# Side-chain replacements in a minibinder against a bacterial CHRD domain-containing protein

The target was a bacterial CHRD domain-containing protein.

Target sequence: MNDSRVLAIALAGLLPVLPACGDDNTGSNGGAAATSFTATLSGANEVPAVTTTATGNATLTVDGTQITYTVNVTNLTNPVLSHIHLAAAGVNGPVRLNLCGTDDTPACSNVGTGVLVTGTNGNTLGITFDELLAAMRSGGAYVNVHTNSPGCTQGEPGCNPGGEIRGQVVAQ

Starting binder: QLTKKEVYELIKKYIKELIKKYGYTMNDDQKYTFIQFMKVFAKRNGLDKKSRENFEKFFLEMIKKQQ

The predicted pose of the binder on its target:
Amino acid sequence: MNDSRVLAIALAGLLPVLPACGDDNTGSNGGAAATSFTATLSGANEVPAVTTTATGNATLTVDGTQITYTVNVTNLTNPVLSHIHLAAAGVNGPVRLNLCGTDDTPACSNVGTGVLVTGTNGNTLGITFDELLAAMRSGGAYVNVHTNSPGCTQGEPGCNPGGEIRGQVVAQ
Amino acid sequence: QLTKKEVYELIKKYIKELIKKYGYTMNDDQKYTFIQFMKVFAKRNGLDKKSRENFEKFFLEMIKKQQ
Repeated sequence: MNDSRVLAIALAGLLPVLPACGDDNTGSNGGAAATSFTATLSGANEVPAVTTTATGNATLTVDGTQITYTVNVTNLTNPVLSHIHLAAAGVNGPVRLNLCGTDDTPACSNVGTGVLVTGTNGNTLGITFDELLAAMRSGGAYVNVHTNSPGCTQGEPGCNPGGEIRGQVVAQ
Repeated sequence: QLTKKEVYELIKKYIKELIKKYGYTMNDDQKYTFIQFMKVFAKRNGLDKKSRENFEKFFLEMIKKQQ
């Protein structure tokens, strides 16, 4: 007999009707139920900031324990990797999900302007999927794109191994 | 076109430069990302899996020497 499951469902059904009560002022309240996310990527969001004309955006959708995503870029040279990292804006954090350039993801396309990658991944690194999702809902995750080429000059466009464009993940 | 030997030496030079700049301050996230870079560059330039593993070993040895 699974009466506790029925009771849990009923309690969960009541939570969506309590708007913003107990929210802090960060604007992440709707994120508790969110399954769709965006990020706007720029060099100004990097830490330290990167001077570049490159920009990008990401759209991410959660389905079960998988994230399906598209990252688009403009004026980006030599992309090598893209990730979801966990940290607040202005703080650098660890890689928690690969998006492109690794064995478990598609290659990052070197198109300059266009689709960097479309993919699906749920193989989180060092945390559970639920922990990643909670960070995405709370504003504690960011998407970035790393650029590099052997022999390039560090800090120039196309030579930012620490990341060239970055944006916090925002619940929709 | 760069030969495989030229690619190998270029990646080793890049490893040395990165470790010189960041070696003793490099945290685990930076190490992970750098290892990913070496593997991508090696694969794109036709180097096999063993060469990619050798770069990881070389990187970790160079980091240890800086410690």

All structures and effects were computed, and none was confirmed by experiment.

## Helix 2 and its neighbors on helix 1

Swapping L18E/F41I/R44L into the starting binder, the first parent, weakened predicted binding. On helix 2, F41 had rested against target V80 and N148 to P150, while R44 hydrogen-bonded to the backbone of target P79. Losing the ring or the bond may have mattered, but the variant could not be placed reliably.

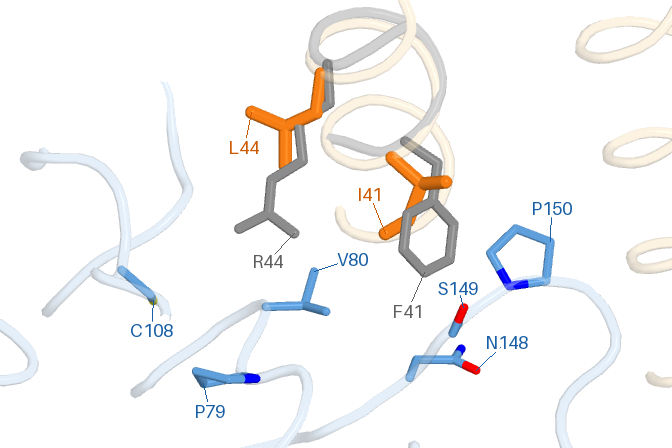
F41I/R44L overlaid on the parent's pose near target P79, V80 and P150, with old side chains gray, new ones orange and target residues blue. In every panel, a dashed line is a polar contact in that particular model; a bond that most other predictions lack is treated as absent in the text.

For L10Y/D29S/Y32P, predicted binding was far lower, with no dependable pose. Binder Y32 had lain against target V95 and L125 and hydrogen-bonded to N98. Proline offers neither ring stacking nor a hydroxyl and may also have distorted helix 2.

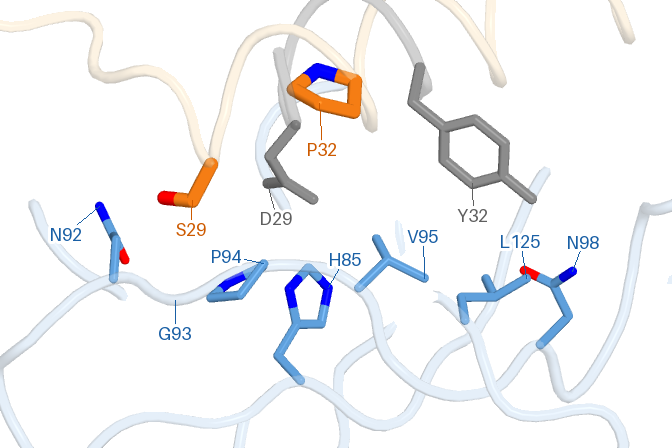
D29S/Y32P near target P94, V95, N98 and L125.

Introducing L10K/D29N/F41M brought a decline in predicted binding and left the placement uncertain. Binder L10 and F41 had both touched target P150, whose nonpolar ring may be less suited to a charged lysine and a flexible methionine.

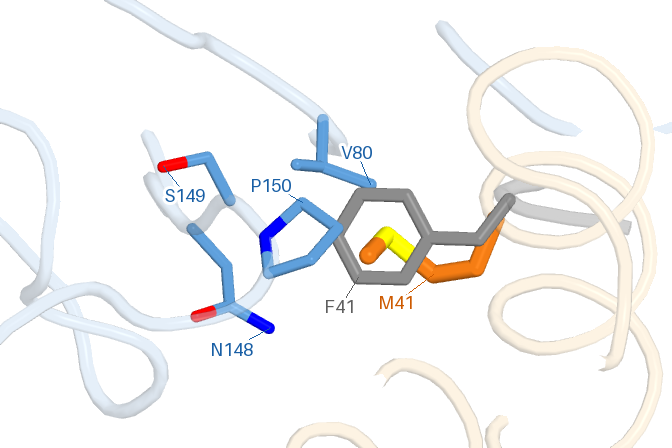
F41M near target V80, N148, S149 and P150.

Swapping in Q36K/F41N gave a much weaker predicted binder with no settled pose. Binder Q36 had hydrogen-bonded to target H83 and N98. Lysine cannot accept hydrogen bonds as an amide can, and asparagine lacks the broad nonpolar face of F41, so either replacement could have contributed.

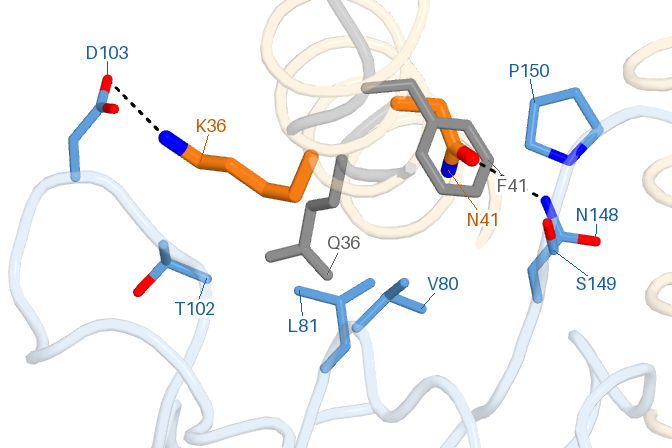
Q36K/F41N near target V80, L81, T102 and P150.

For Y14H/D29T, modelled binding was lower. Binder Y14, on helix 1, had hydrogen-bonded to target N148, and D29, early in helix 2, to the backbone of target V95. The new side chains may have fitted less well, though their contacts were unresolved.

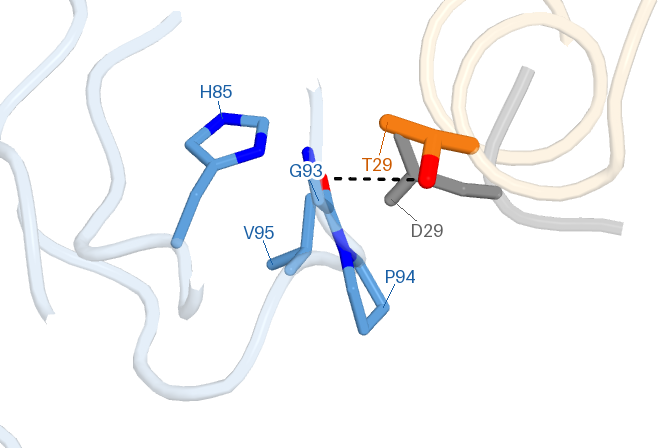
D29T near target G93, P94 and V95.

Introducing K21S/D29W reduced predicted binding and gave no reliable complex. Binder K21 had lacked a consistent contact, which suggested that the bulky tryptophan was a poor substitute for aspartate beside target P94 and V95.

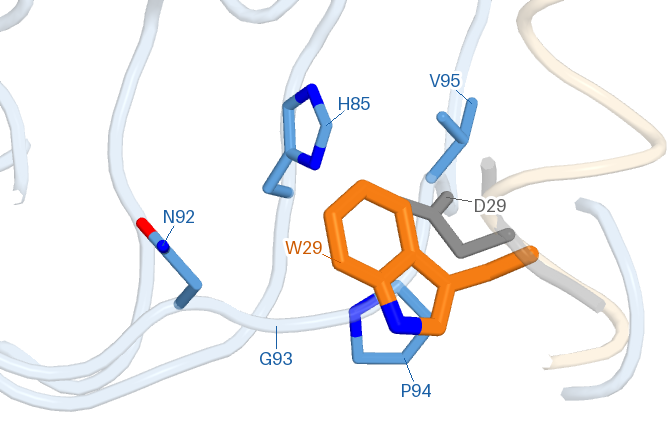
D29W near target H85, P94 and V95.

Swapping in K21Y/D29N/T33I produced a stronger predicted binder, which became the parent. Binder Y21 reached target Q154, and N29 preserved the aspartate's contacts. Where T33 had only grazed the target, I33 packed against its V95. Added nonpolar contact was a plausible cause, although no replacement was tested alone.

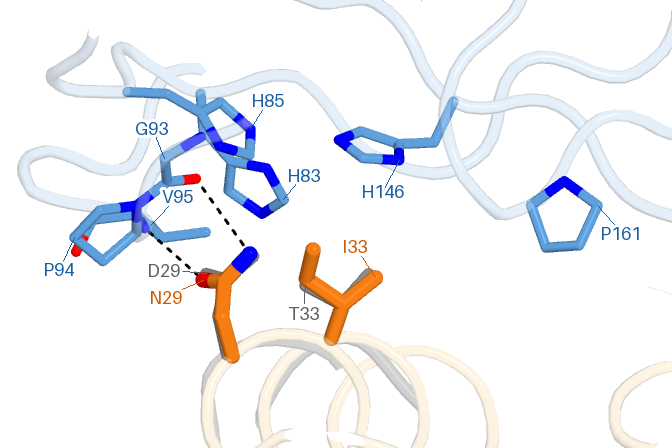
T33I/D29N near target H83, P94, V95 and H146.

For Y21I/Y32I/F41Y, predicted binding held about steady, and the parent was kept. Binder I21 still met target Q154, but I32 gave up target V95 and L125. Y41 stayed on target P150 and hydrogen-bonded to the N148 backbone, possibly offsetting that loss.

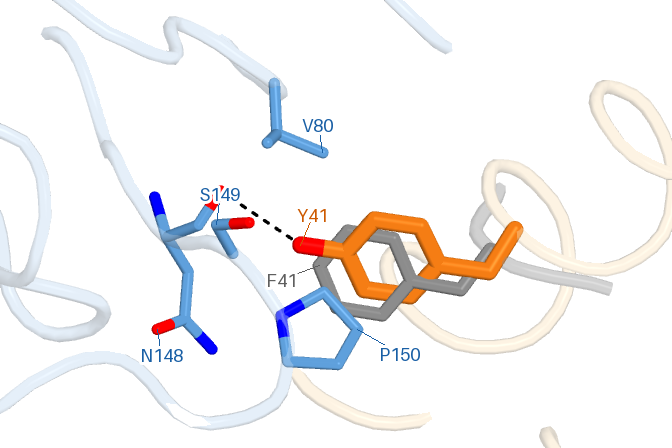
F41Y near target V80, N148 and P150.

Introducing Y14F/N29H/Q36M caused a steep decline in predicted binding. The replaced binder residues had all formed hydrogen bonds: Y14 with target N148, N29 with V95, and Q36 with H83 and N98. Disturbing them together may have been too costly, but no trustworthy pose emerged to show this.

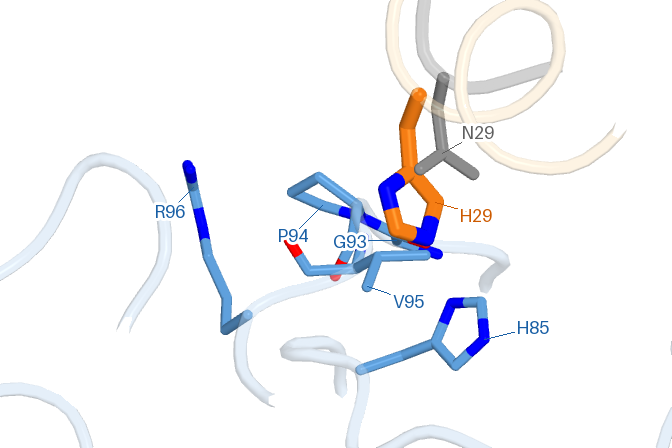
N29H overlaid on the parent's pose near target P94, V95 and R96.

Swapping in N29V/Y32K left a far weaker predicted binder of uncertain placement. Valine cannot make the side-chain hydrogen bond of N29 to target V95, and lysine put a charge where Y32 had covered the target's nonpolar V95 and L125.

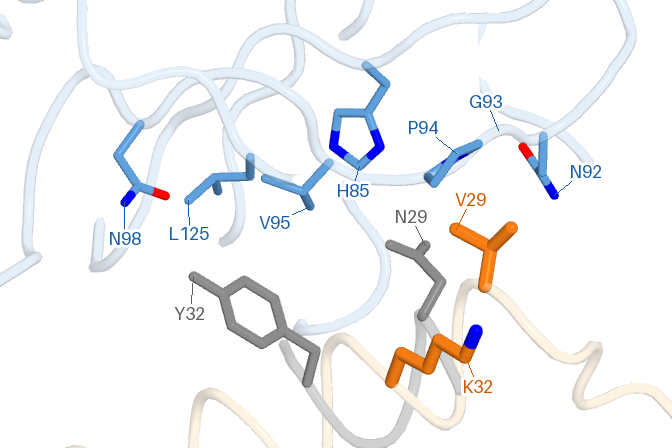
N29V/Y32K near target P94, V95 and L125.

## The surface around target L81 and P161

For Y21N/F37I, predicted binding was higher, and this variant became the parent. Binder N21 kept the contact with target Q154. In mid-helix 2, I37 retained target V80, L81, N148 and P161 but not H146, while F41 regained an earlier contact with target S149. The more compact isoleucine may have seated the helix better, though its effect was not isolated.

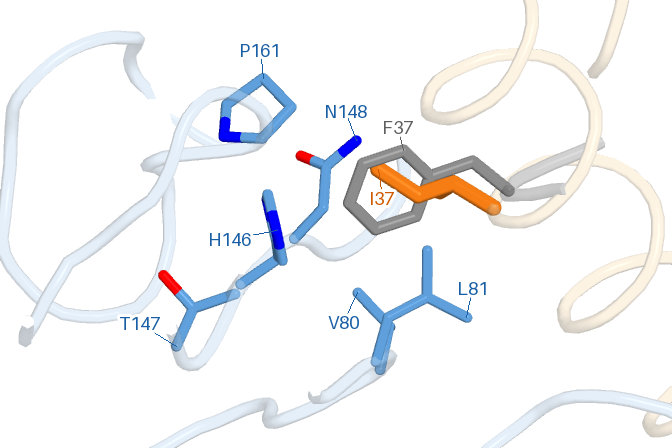
F37I near target V80, L81, H146 and P161.

Introducing L18D/K49R lowered predicted binding. Binder R49, on helix 3, packed against target D103, which lysine had only brushed. The binder also shifted, picking up target L7 and losing the bond from Y14 to target N148 and the contact of F34 with target P161. A charge in place of L18 may have unsettled helix 1.

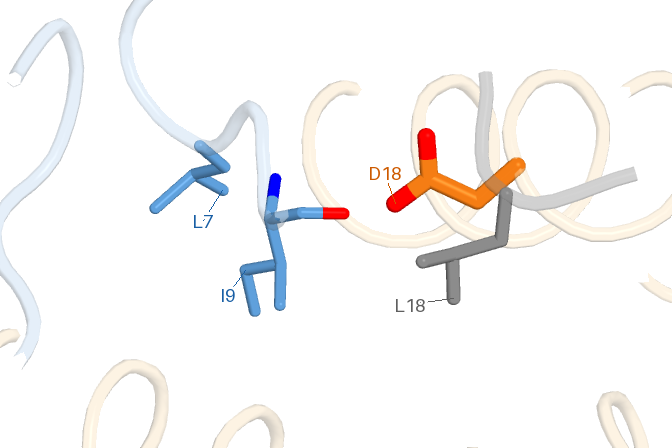
L18D near target L7 and I9, with the parent overlaid on the new pose.

Swapping in N21Y/Q36N/F41H gave a roughly equivalent predicted binder, so the parent stayed. Binder Y21 still touched target Q154, and the shorter N36 still reached target L81 and T102. H41 kept a ring against target P150 and hydrogen-bonded to N148, apparently an even trade.

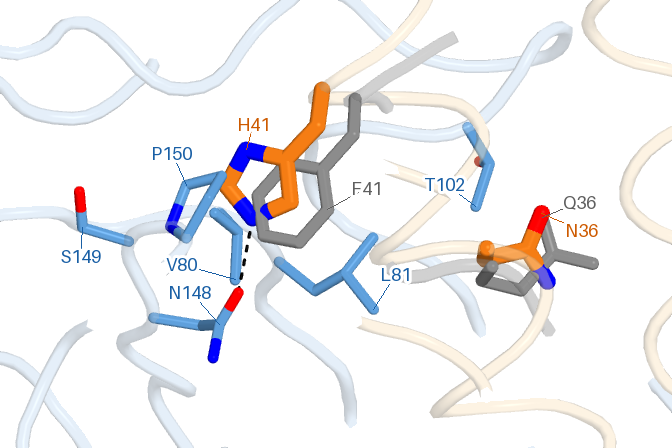
F41H/Q36N near target L81, T102, N148 and P150.

For L10K/I33R/I37E, computed binding was far lower. Binder K10 remained on target P150, while R33 and E37 gained hydrogen bonds to the target's P161 backbone and N148, respectively. However, the pose moved, and binder N29, Y32 and F34 lost contacts. The new bonds probably did not repay the cost of placing charges against a largely nonpolar patch.

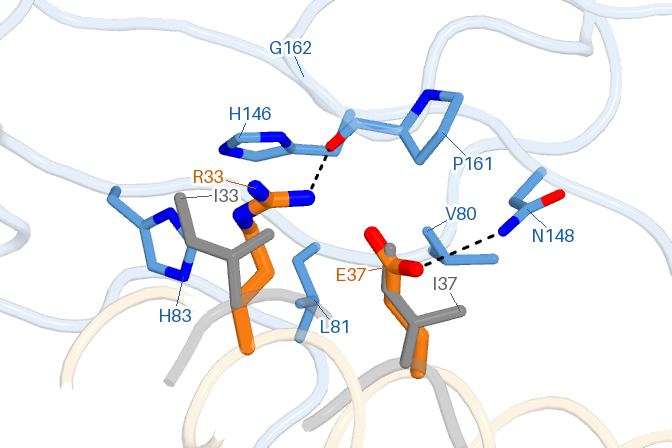
I37E/I33R near target V80, L81, N148 and P161.

Introducing L10A/N29A/F34E brought a large drop in predicted binding, without a credible pose. The alanines removed the leucine bulk that had met target P150 and the amide that had bonded to the target backbone at G93 and V95. Glutamate replaced a ring that had rested on target P161.

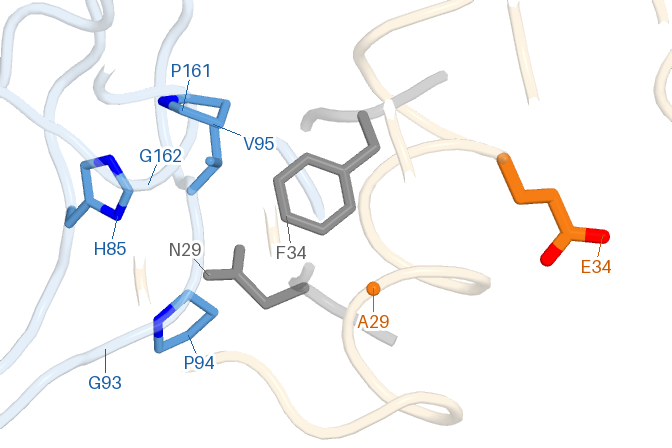
N29A/F34E overlaid on the parent's pose near target G93, V95 and P161.

Swapping in N29D/F34V left predicted binding about the same, and the step was not carried forward. Binder D29 stayed on target P94 without the backbone bonds, and V34 no longer reached target P161. New contacts from Y14 and E17 to the target's S149 to G151 stretch may have compensated.

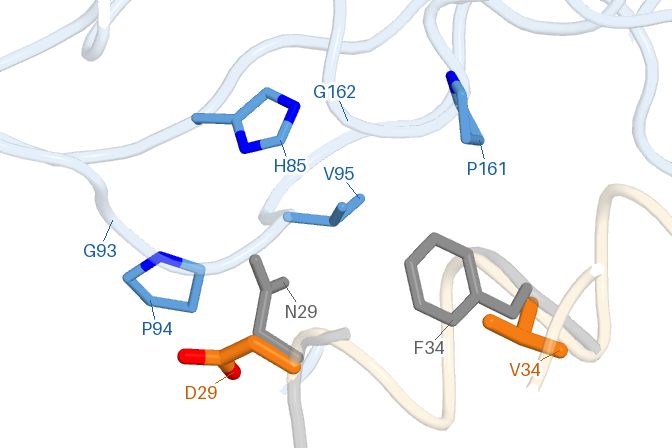
N29D/F34V near target P94, V95 and P161.

## Helix 3 and target D103

For K5E/R52G/I63V, predicted binding was higher, making this variant the parent. Glycine removed the salt bridge from binder R52 to target D103, but binder K49 formed one instead. Binder positions 5 and 63 made no consistent target contact, and N29 lost its bond to target G93. The contacts did not explain the gain.

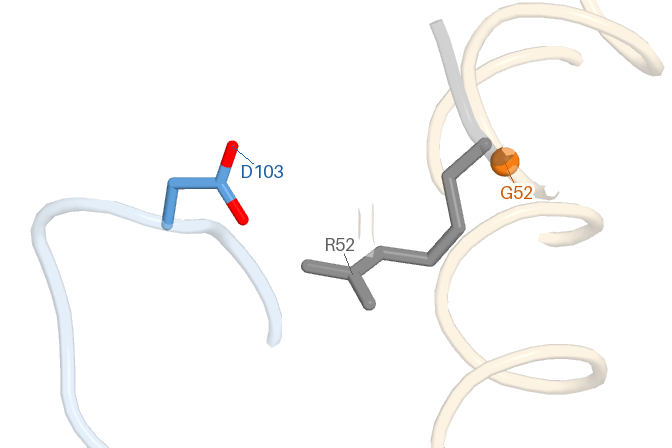
R52G near target D103.

## The target surface around V80, N148 and P150

Introducing E17Q/I37V/R44L led to a sharp decline in predicted binding. Binder position 17 still only skimmed the target, and V37 kept the isoleucine's partners, but L44 lost the bond to target P79. Binder Y14 and Y32 also lost hydrogen bonds. Both steps containing R44L fared poorly, suggesting that arginine helped anchor helix 2.

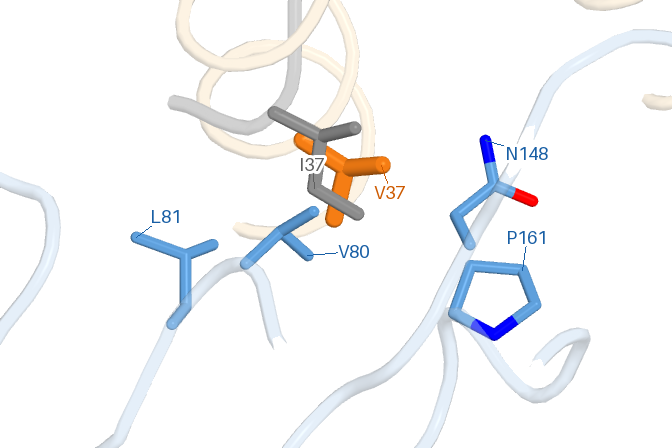
I37V near target V80, L81, N148 and P161.

Swapping in Y14L/N27D/Q36N yielded a stronger predicted binder, which was kept. Binder L14 exchanged the tyrosine's bond to target N148 for packing against P150. N36 held target L81 and T102, and D27, in a binder loop, had no stable contact. Binder L18, I33 and F41 gained target P161, H83 and V80, respectively, so closer overall packing may have outweighed the lost bond.

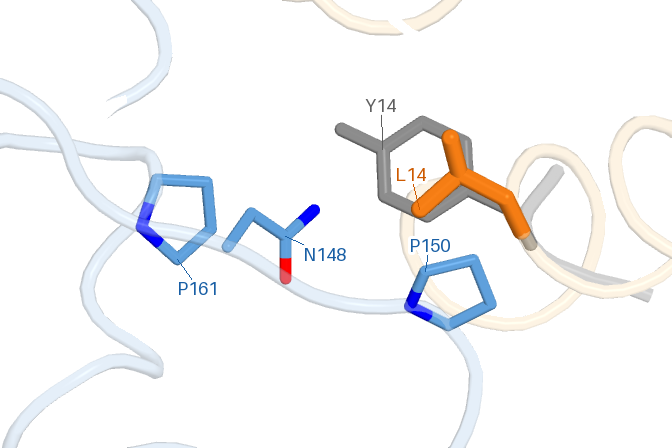
Y14L near target N148, P150 and P161.

## The whole interface

The best design carried K5E/Y14L/K21N/N27D/D29N/T33I/Q36N/F37I/R52G/I63V. Its interface was confidently modelled, and it was predicted to bind far better than the starting binder.

Final binder: QLTKEEVYELIKKLIKELIKNYGYTMDDNQKYIFINIMKVFAKRNGLDKKSGENFEKFFLEMVKKQQ

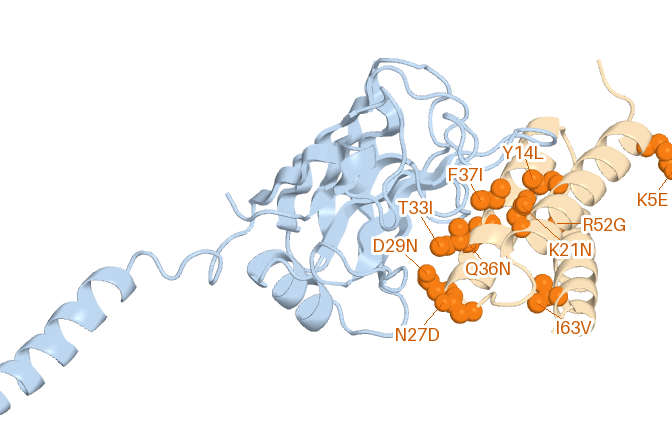
The final complex, with the target pale blue, the binder pale orange and side chains that differ from the start as orange spheres.

The predictions favored a nonpolar face on binder helix 2: I33 against target H83, V95 and H146, I37 against target V80, L81 and P161, and V40 against target V80 and G101. Target P150 suited leucines at binder positions 10 and 14 and a ring at 41, where tyrosine and histidine were tolerated in place of phenylalanine. Binder Y32 and F34 extended this face, and each could give way to a smaller nonpolar residue in the combinations tried.

Around that face, the predictions favored asparagine or aspartate at binder position 29 beside target P94 and V95, an amide at 36, and arginine at 44 for the target's P79 backbone. Binder E17, N21 and Y22 lined the target loop at G151 and Q154.

They disfavored charges at binder positions 10, 18, 32, 33, 34, 36 and 37, proline within helix 2, and loss of the ring at 41. Because every step combined replacements, these preferences for individual positions remain inferences.